# Nanobody substitutions against a Haladaptatus DUF1440 protein

The target was a DUF1440 domain-containing protein from Haladaptatus.

Target sequence: MASNVKNGFVGGLFSTVVMTVFRESVSVSYPPTADFLARYVGGNPDEHPLGAFFLHALYGAVAGGFFSVAFGEGSNSALNAETEGTIAGLGYGLLLSIFGERVMLGRLVGMTLEEDESTIFHAGHAIYGIALGAWVGSRS

Starting nanobody, numbered sequentially along the chain: QVQLQESGGGLVQPGGSLRLSCAASGDVSSILHVGWYRQSPGKQRELVATIFLDGGTKHVYSVKGRFTISRENAKNAWYLQMNSLKPEDTGVYYCHAKLLLFLGSWGQGTQVTVSS

Computed backbone of the complex, before any changes:
């Protein structure tokens, strides 16, 4: 049980980096943590790179830990654990994406993404979820 | 490390045109994309246009059809062609080179003033 949480934490951190590389290559939007810091600390979002990265990575790692606990039962289905983890992870990542866009950006920061940036935001979290789910499932 | 230098700003009448240039030096192979941002007095810096490594571009709604971002690979230079300028376009224009993991590099900015 404790090792399962650590596995999810590490998987979440890794998956956050993967998502970040994807988003930074194709998106002009800041991560929600950069926008959050700009709103509550002040300045522009680009003026908080270390804080934004730390908070984003911490959030992804904690979310990964939660996922591993929730997924940790596994399934008695015909699918292997890696496949089941990947499917569950994708769904989890998309839910986190909806939460991040609507709650973190929408309510806490007061921002709305343009349609193309919203699509990239969701695609990035789908990638996070796939990577996390495959990571956790392969180690279950 | 990437260093950026903007040029081409100035005073122009409404309806006029300016072409901004951004020259990069240093580890230019590390750049993911380059964007132009502007900061009007009393406002936060805002995106104007971006060009990605594959040549794809994005322009914000307020400048579409009037501004065009472009890149000259041989010179490690990026340009913002600004046509049909309006007083609302007045501000300091910055180029920004996006690097990995939340890193980036800013130029020092060039003033653009659109006034009668």
């Amino acid at each position: 049980m404790a090792s399962n949480v650590k596995n999810g934490f590490v998987g979440g951190l890794f998956s956050t980096v993967v998502m970040t590389v994807f988003r930074e290559s194709v998106s002009v939007s800041y991560p929600p943590t950069a926008d959050f810091l700009a709103r509550y600390v002040g300045g522009n979002p680009d003026e908080h790179p270390l804080g934004a990265f730390f908070l984003h990575a911490l959030y992804g790692a904690v979310a990964g830990g939660f996922f591993s606990v929730a997924f940790g039962e596994g399934s008695n289905s015909a699918l292997n654990a890696e496949t089941e983890g990947t499917i569950a992870g994708l769904g989890y990542g998309l839910l986190l994406s909806i939460f991040g866009e609507r709650v973190m950006l929408g309510r806490l920061v007061g921002m709305t993404l343009e349609e193309d940036e919203s699509t990239i935001f969701h695609a990035g979290h789908a990638i996070y979820g796939i990577a996390l789910g495959a990571w956790v499932g392969s180690r279950s | 490390q990437v260093q950026l230098q903007e040029s081409g700003g100035g005073l122009v009448q409404p309806g006029g045109s300016l072409r901004l240039s951004c020259a990069a030096s240093g580890d230019v192979s590390s750049i993911l994309h380059v964007g132009w941002y502007r900061q009007s007095p009393g406002k936060q810096r805002e995106l104007v246009a971006t060009i990605f490594l594959d040549g794809g571009t994005k322009h914000v709604y307020s400048v579409k059809g009037r501004f065009t971002i472009s890149r000259e690979n041989a010179k490690n230079a990026w340009y913002l062609q600004m046509n049909s300028l309006k007083p609302e376009d007045t501000g300091v224009y910055y180029c920004h080179a996006k690097l990995l993991l939340f890193l980036g590099s800013w130029g020092q900015g060039t003033q653009v003033t659109v006034s009668s």

Every structure and binding outcome here was predicted by computer modeling, and none was measured.

## CDR1, CDR3 and the helix carrying target Glu24

Trial 1 combined Leu32Trp in CDR1 with Leu103Phe in CDR3. Leu32 lay against target Glu24, while Leu103 had no consistent partner. Predicted binding was sharply reduced. The nanobody could not be placed reliably, perhaps because one of the larger rings did not fit these loops.

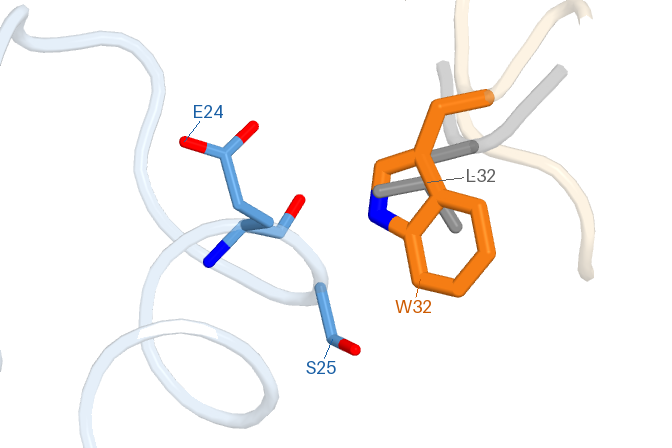
Leu32Trp near target Glu24 and Ser25, with the old side chain gray, the new one orange and target residues blue. These views use one predicted model apiece and draw its polar contacts as dashes; some don't hold up in repeat predictions, and the text doesn't count them.

Trial 2 repeated Leu32Trp and Leu103Phe and added Gly104Ser, at a CDR3 position with no lasting target contact. The set was predicted to be very harmful. No dependable binding geometry emerged, so the serine did not rescue the pair.

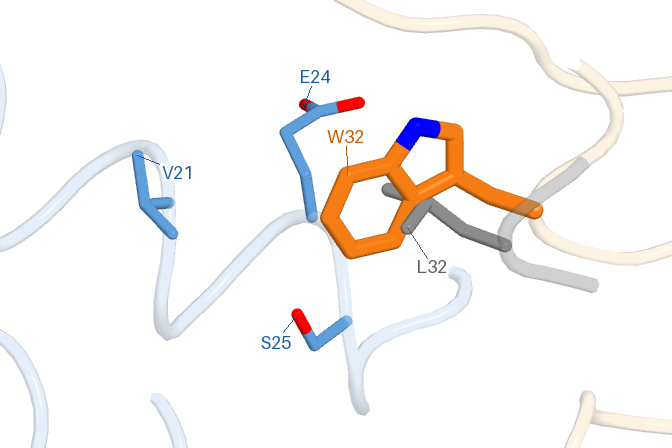
Leu32Trp beside target Val21, Glu24 and Ser25.

Trial 3 joined Leu32Trp to Gly56Arg in CDR2 and Lys98Arg in CDR3. Gly56 had no regular partner, whereas Lys98 rested on target Glu24 and formed a salt bridge with it. Predicted binding was greatly reduced, and the complex was too uncertain to show why.

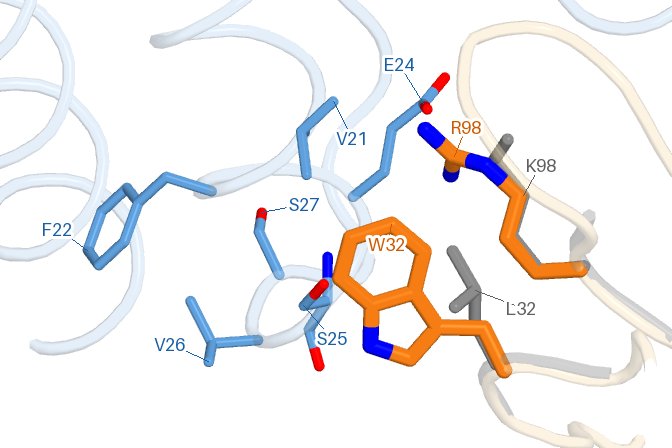
Lys98Arg and Leu32Trp overlaid on the parent's pose, near target Val21, Glu24 and Ser27.

Trial 4 tested only Leu32Trp and Lys98Arg, both at positions touching target Glu24. This too was predicted to be very harmful, leaving the starting design as the parent sequence. Placement was again unreliable, so the previous loss did not require Arg56.

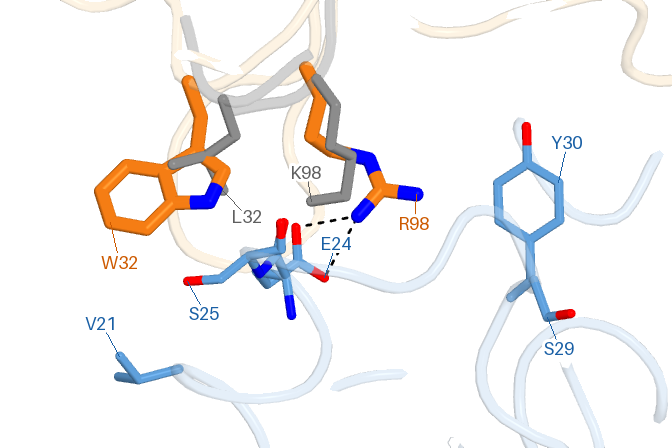
Lys98Arg and Leu32Trp with target Val21, Glu24, Ser25 and Tyr30.

## CDR2 and CDR3 around target Val26 and Pro49

Trial 5 paired Gly56Arg, at the unengaged CDR2 position, with Leu100Pro, which replaced a CDR3 leucine lying on target Val21. Predicted binding improved, and the variant became the parent sequence. Arg56 hydrogen-bonded to the backbone of target Val26, while Pro100 only grazed target Glu24. Binder Phe52 gained contact with target Ser27, and binder Lys58 lost its salt bridge to target Glu117. Arginine's reach or proline's stiffening of the loop could explain the gain.

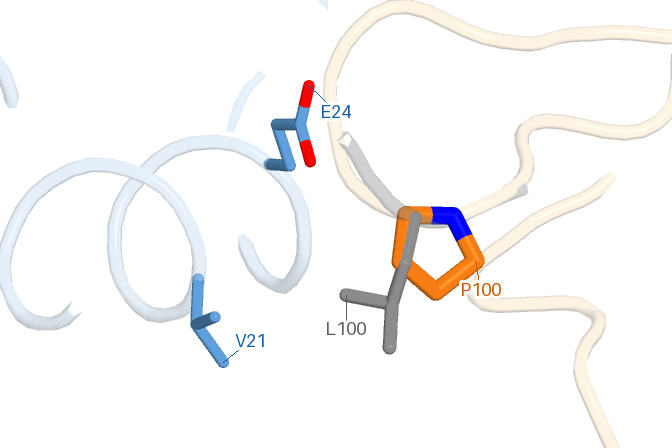
Leu100Pro near target Val21 and Glu24.

Trial 6 made Leu53Ile in CDR2 and Leu103Phe in CDR3, where neither leucine consistently met the target. Predicted binding was reduced, and the pair was dropped. Phe103 reached target Pro49 and Leu50, and binder Phe102 gained contact with that proline. These added hydrophobic contacts did not explain the decline.

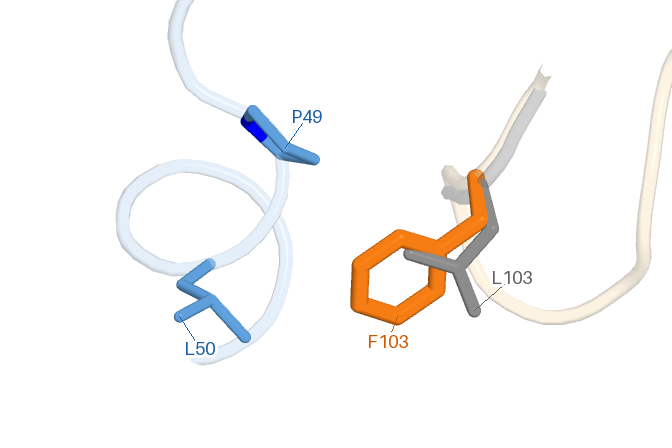
Leu103Phe beside target Pro49 and Leu50.

## The target's helix and loop from Val21 to Tyr30

Trial 7 applied Leu32Trp and Leu103Phe to the current parent sequence, in which Leu32 touched target Glu24 and Ser25 and Leu103 remained unengaged. A large reduction in predicted binding followed. The complex was poorly defined, suggesting that Arg56 and Pro100 were not enough to accommodate the pair.

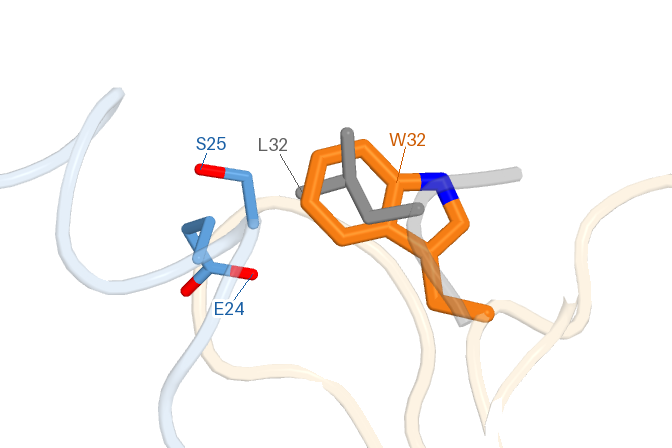
Leu32Trp next to target Glu24 and Ser25.

Trial 8 introduced Asp54Ala in CDR2 with Lys98Arg. Asp54 had no stable contact, and Lys98 was salt-bridged to target Glu24. The pair was predicted to be helpful and was carried forward. Arg98 lay against target Tyr30, hydrogen-bonding to it and to the backbone of target Val28. Binder His33, Leu101 and Phe102 gained packing against target Val28, Phe53 and Glu24, respectively. Arginine's broad, flat guanidinium group may suit this loop better than lysine's amine, although removing a negative charge near an acidic target surface may also have contributed.

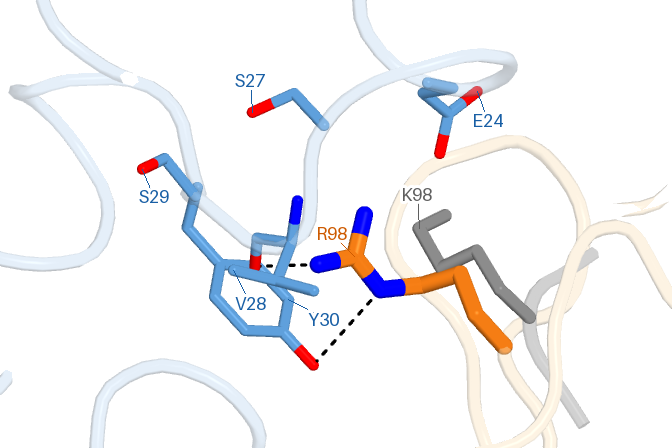
Lys98Arg with target Glu24 and the stretch from Ser27 to Tyr30.

Trial 9 brought together Leu32Trp, Leu53Ile and Leu103Phe. Leu32 touched target Glu24, Leu53 had no regular partner, and Leu103 now rested on target Pro49. Predicted binding improved, and all three entered the parent sequence. Trp32 spread across target Val21, Glu24 and Ser25, Ile53 brushed target Ser25, and Phe103 covered target Pro49 and Leu50. Binder His33, Leu101 and Phe102 lost backbone-mediated hydrogen bonds with target Glu24, a cost the broader packing may have outweighed. Each substitution had appeared in a rejected variant, so their value probably depended on one another or on the newly acquired Ala54 and Arg98.

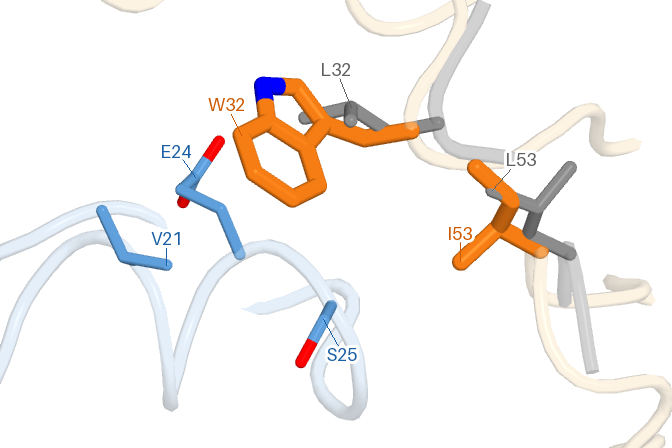
Leu32Trp and Leu53Ile near target Val21, Glu24 and Ser25.

## The target's acidic residues and the surface around Phe53

Trial 10 comprised Lys58Thr, Arg98Trp and Leu101Ala. Lys58 in CDR2 formed salt bridges with target Glu114 and Asp116. Arg98 now paired with target Glu24 as well as holding Val28 and Tyr30, and Leu101 leaned on target Phe53. The combination was predicted to be very harmful and was discarded. No credible complex resulted, plausibly because it removed complementary charges and trimmed a hydrophobic contact at once.

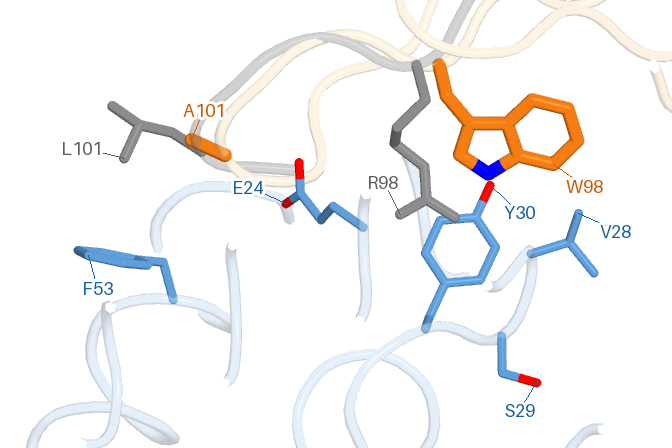
Arg98Trp and Leu101Ala with target Glu24, Val28, Tyr30 and Phe53.

Trial 11 made Arg56Phe and Phe102Leu. Arg56 linked the target's Val26 backbone and Asp116 side chain, while Phe102 nestled among target Thr20, Glu24, Tyr30, Pro31, Pro49, Ala52, Phe53 and His56. Predicted binding was reduced, so the parent sequence stood. Phe56 merely skimmed target Val26, and Leu102 stayed in the site without reaching target Thr20, Tyr30 or His56. Binder Trp32 also lost contact with target Glu24, as did binder Leu47 and Phe52 with target Val28. The missing polar bonds, a less completely filled site, or both may have been responsible.

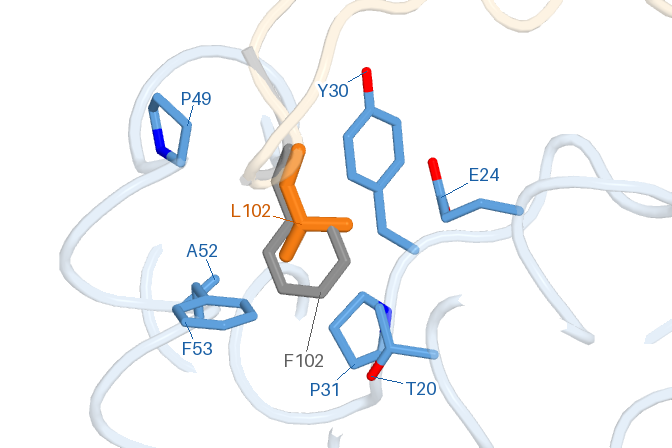
Phe102Leu among target Thr20, Tyr30, Pro31, Pro49 and Phe53.

## The loop around target Val28 and its neighboring helices

Trial 12 tested Trp32Lys with Thr50Leu in CDR2. Trp32 covered target Val21, Glu24 and Ser25, and Thr50 sat against target Val28. Predicted binding was severely reduced, with no trustworthy placement. Lysine may have been a poor replacement for the broad indole ring, or leucine may have crowded the valine.

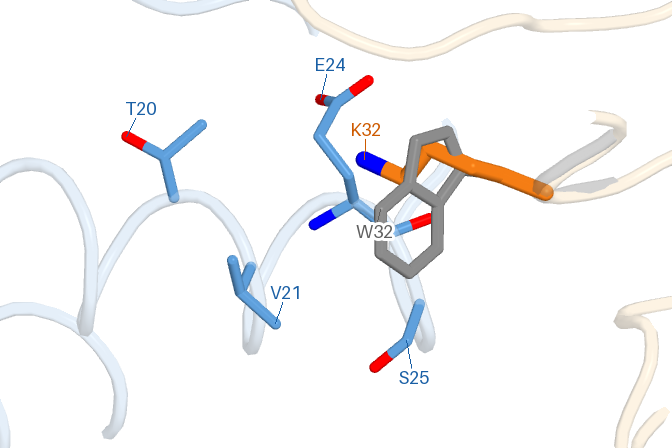
Trp32Lys overlaid on the parent's pose, beside target Thr20, Val21, Glu24 and Ser25.

In trial 13, Arg98Lys altered the residue bonded to target Glu24, Val28 and Tyr30, and Phe102Lys replaced the ring beside target Pro31 and Phe53. Together they were predicted to be highly harmful. The model settled on no clear arrangement. Putting a charge in a largely hydrophobic site was a likely cost, though it was not tested separately.

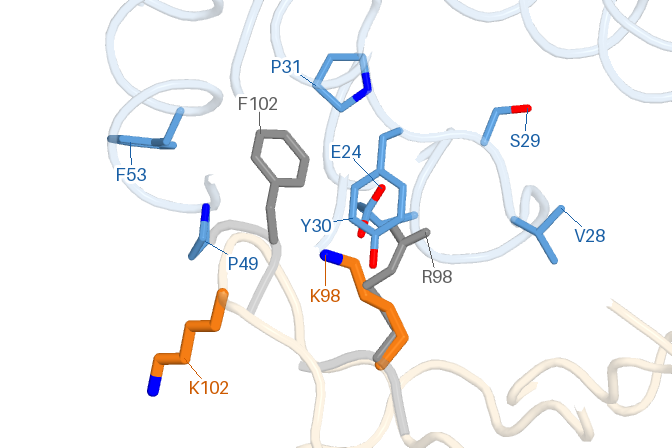
Phe102Lys and Arg98Lys overlaid on the parent's pose, near target Glu24, Tyr30, Pro31 and Phe53.

Trial 14 combined Trp32Phe, His33Thr and Phe52Leu. Trp32 lay on the target's Glu24 helix, His33 bonded to the backbone of target Ser27 and touched Val28, and Phe52 spanned target Val26 to Val28. Predicted binding was much reduced, and the new contacts could not be read reliably. Shrinking three ring-bearing side chains may have left this stretch poorly covered.

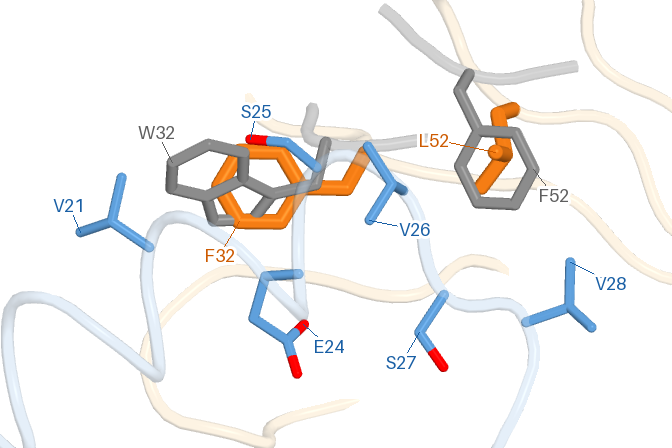
Phe52Leu and Trp32Phe with target Val21 and Glu24 through Val28.

Trial 15 made Phe52Glu, facing target Val26 to Val28, and Phe103Pro, facing target Pro49 and Leu50. The pair was predicted to be very harmful and gave no well-defined complex. Glutamate probably suited the valines poorly, while proline removed an aromatic ring and may have distorted CDR3.

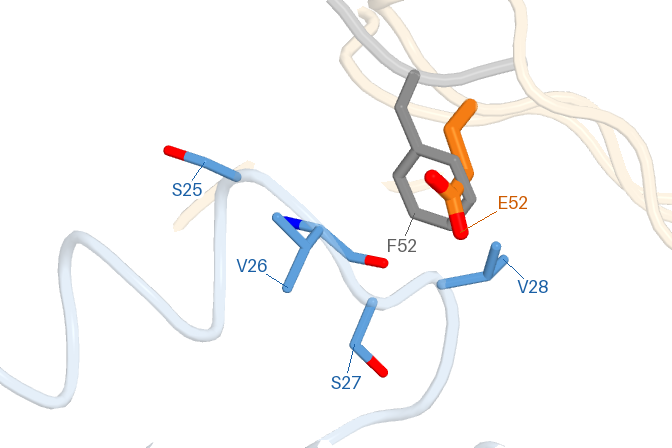
Phe52Glu beside target Ser25 through Val28.

Trial 16 introduced His33Leu and His96Leu. His33 engaged target Ser27 and Val28, whereas His96 in CDR3 only just reached target Tyr30. Predicted binding was sharply reduced, and the nanobody's position was uncertain. Leucine's side chain cannot hydrogen-bond, which may have mattered at position 33, although a change in loop support at 96 was also possible.

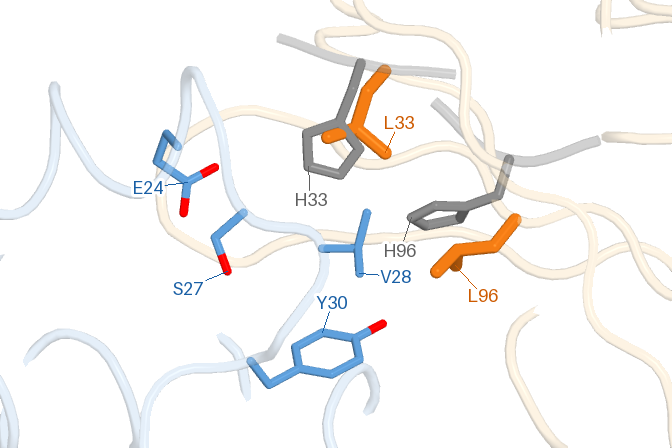
His33Leu and His96Leu near target Glu24, Ser27, Val28 and Tyr30.

Trial 17 restored two starting residues through Trp32Leu and Arg98Lys. Trp32 had covered target Val21, Glu24 and Ser25, and Arg98 had tied target Glu24 to Val28 and Tyr30. Predicted binding was greatly reduced, and the parent sequence was retained. Leu32 and Lys98 contacted only target Glu24, the lysine through a salt bridge as well as packing. Binder His33, Leu101 and Phe102 regained their hydrogen bonds with that glutamate, but Leu101 lost its packing on target Phe53, as did Phe102 on target Glu24 and Tyr30. Contacts spread over helix and loop therefore seemed more valuable than bonds concentrated on one residue.

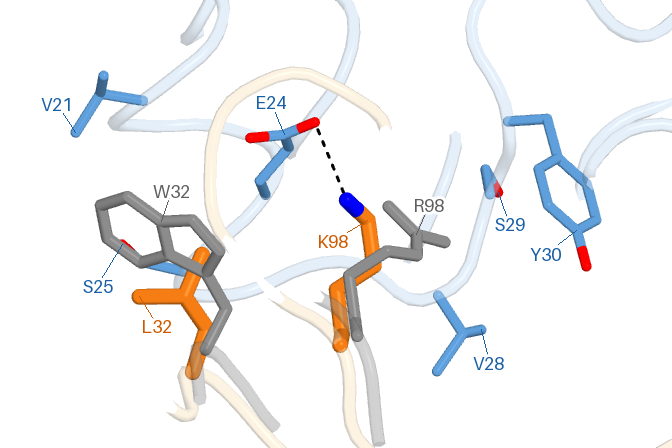
Arg98Lys and Trp32Leu with target Val21, Glu24, Ser25, Val28 and Tyr30.

## The interface as a whole

The best design came from trial 9, with predicted binding greatly improved over the start. It carried Leu32Trp, Leu53Ile, Asp54Ala, Gly56Arg, Lys98Arg, Leu100Pro and Leu103Phe, and its interface was modeled with confidence.

Final sequence: QVQLQESGGGLVQPGGSLRLSCAASGDVSSIWHVGWYRQSPGKQRELVATIFIAGRTKHVYSVKGRFTISRENAKNAWYLQMNSLKPEDTGVYYCHARLPLFFGSWGQGTQVTVSS

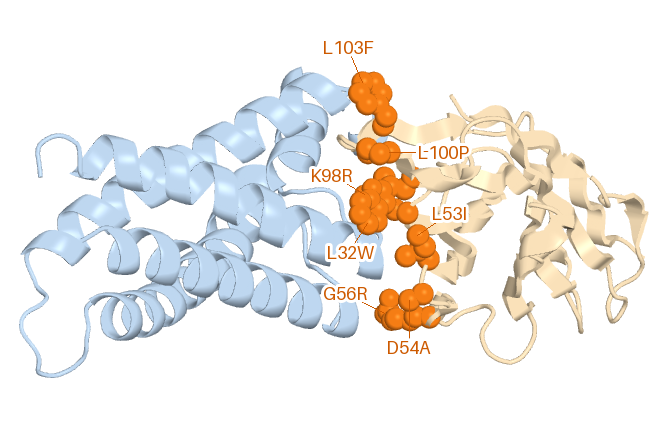
The whole final complex, with the target pale blue, the binder pale orange and side chains that differ from the start as orange spheres.

The predictions favored a binder with broad aromatic coverage: Trp32 on the target's Val21 to Ser25 helix, Phe52 along target Val26 to Val28, Phe102 in the site lined by target Tyr30, Pro31 and Phe53, and Phe103 over target Pro49 and Leu50. They also favored positive side chains and hydrogen-bond donors around those rings. Binder Arg98 engaged target Glu24, Val28 and Tyr30, binder Arg56 and Lys58 met the target's acidic Glu114 and Asp116 patch, and binder His33 held the backbone of target Ser27.

The predictions disfavored variants that shrank the aromatic residues, replaced them with charges, or stripped away the basic and hydrogen-bonding groups. Because substitutions always came in groups, these preferences remained inferences about individual positions. Context mattered: Trp32 with Arg98 was predicted to be very harmful in the starting sequence, yet so was removing that pair from the best design. The models thus favored keeping the two together with their supporting CDR2 and CDR3 residues.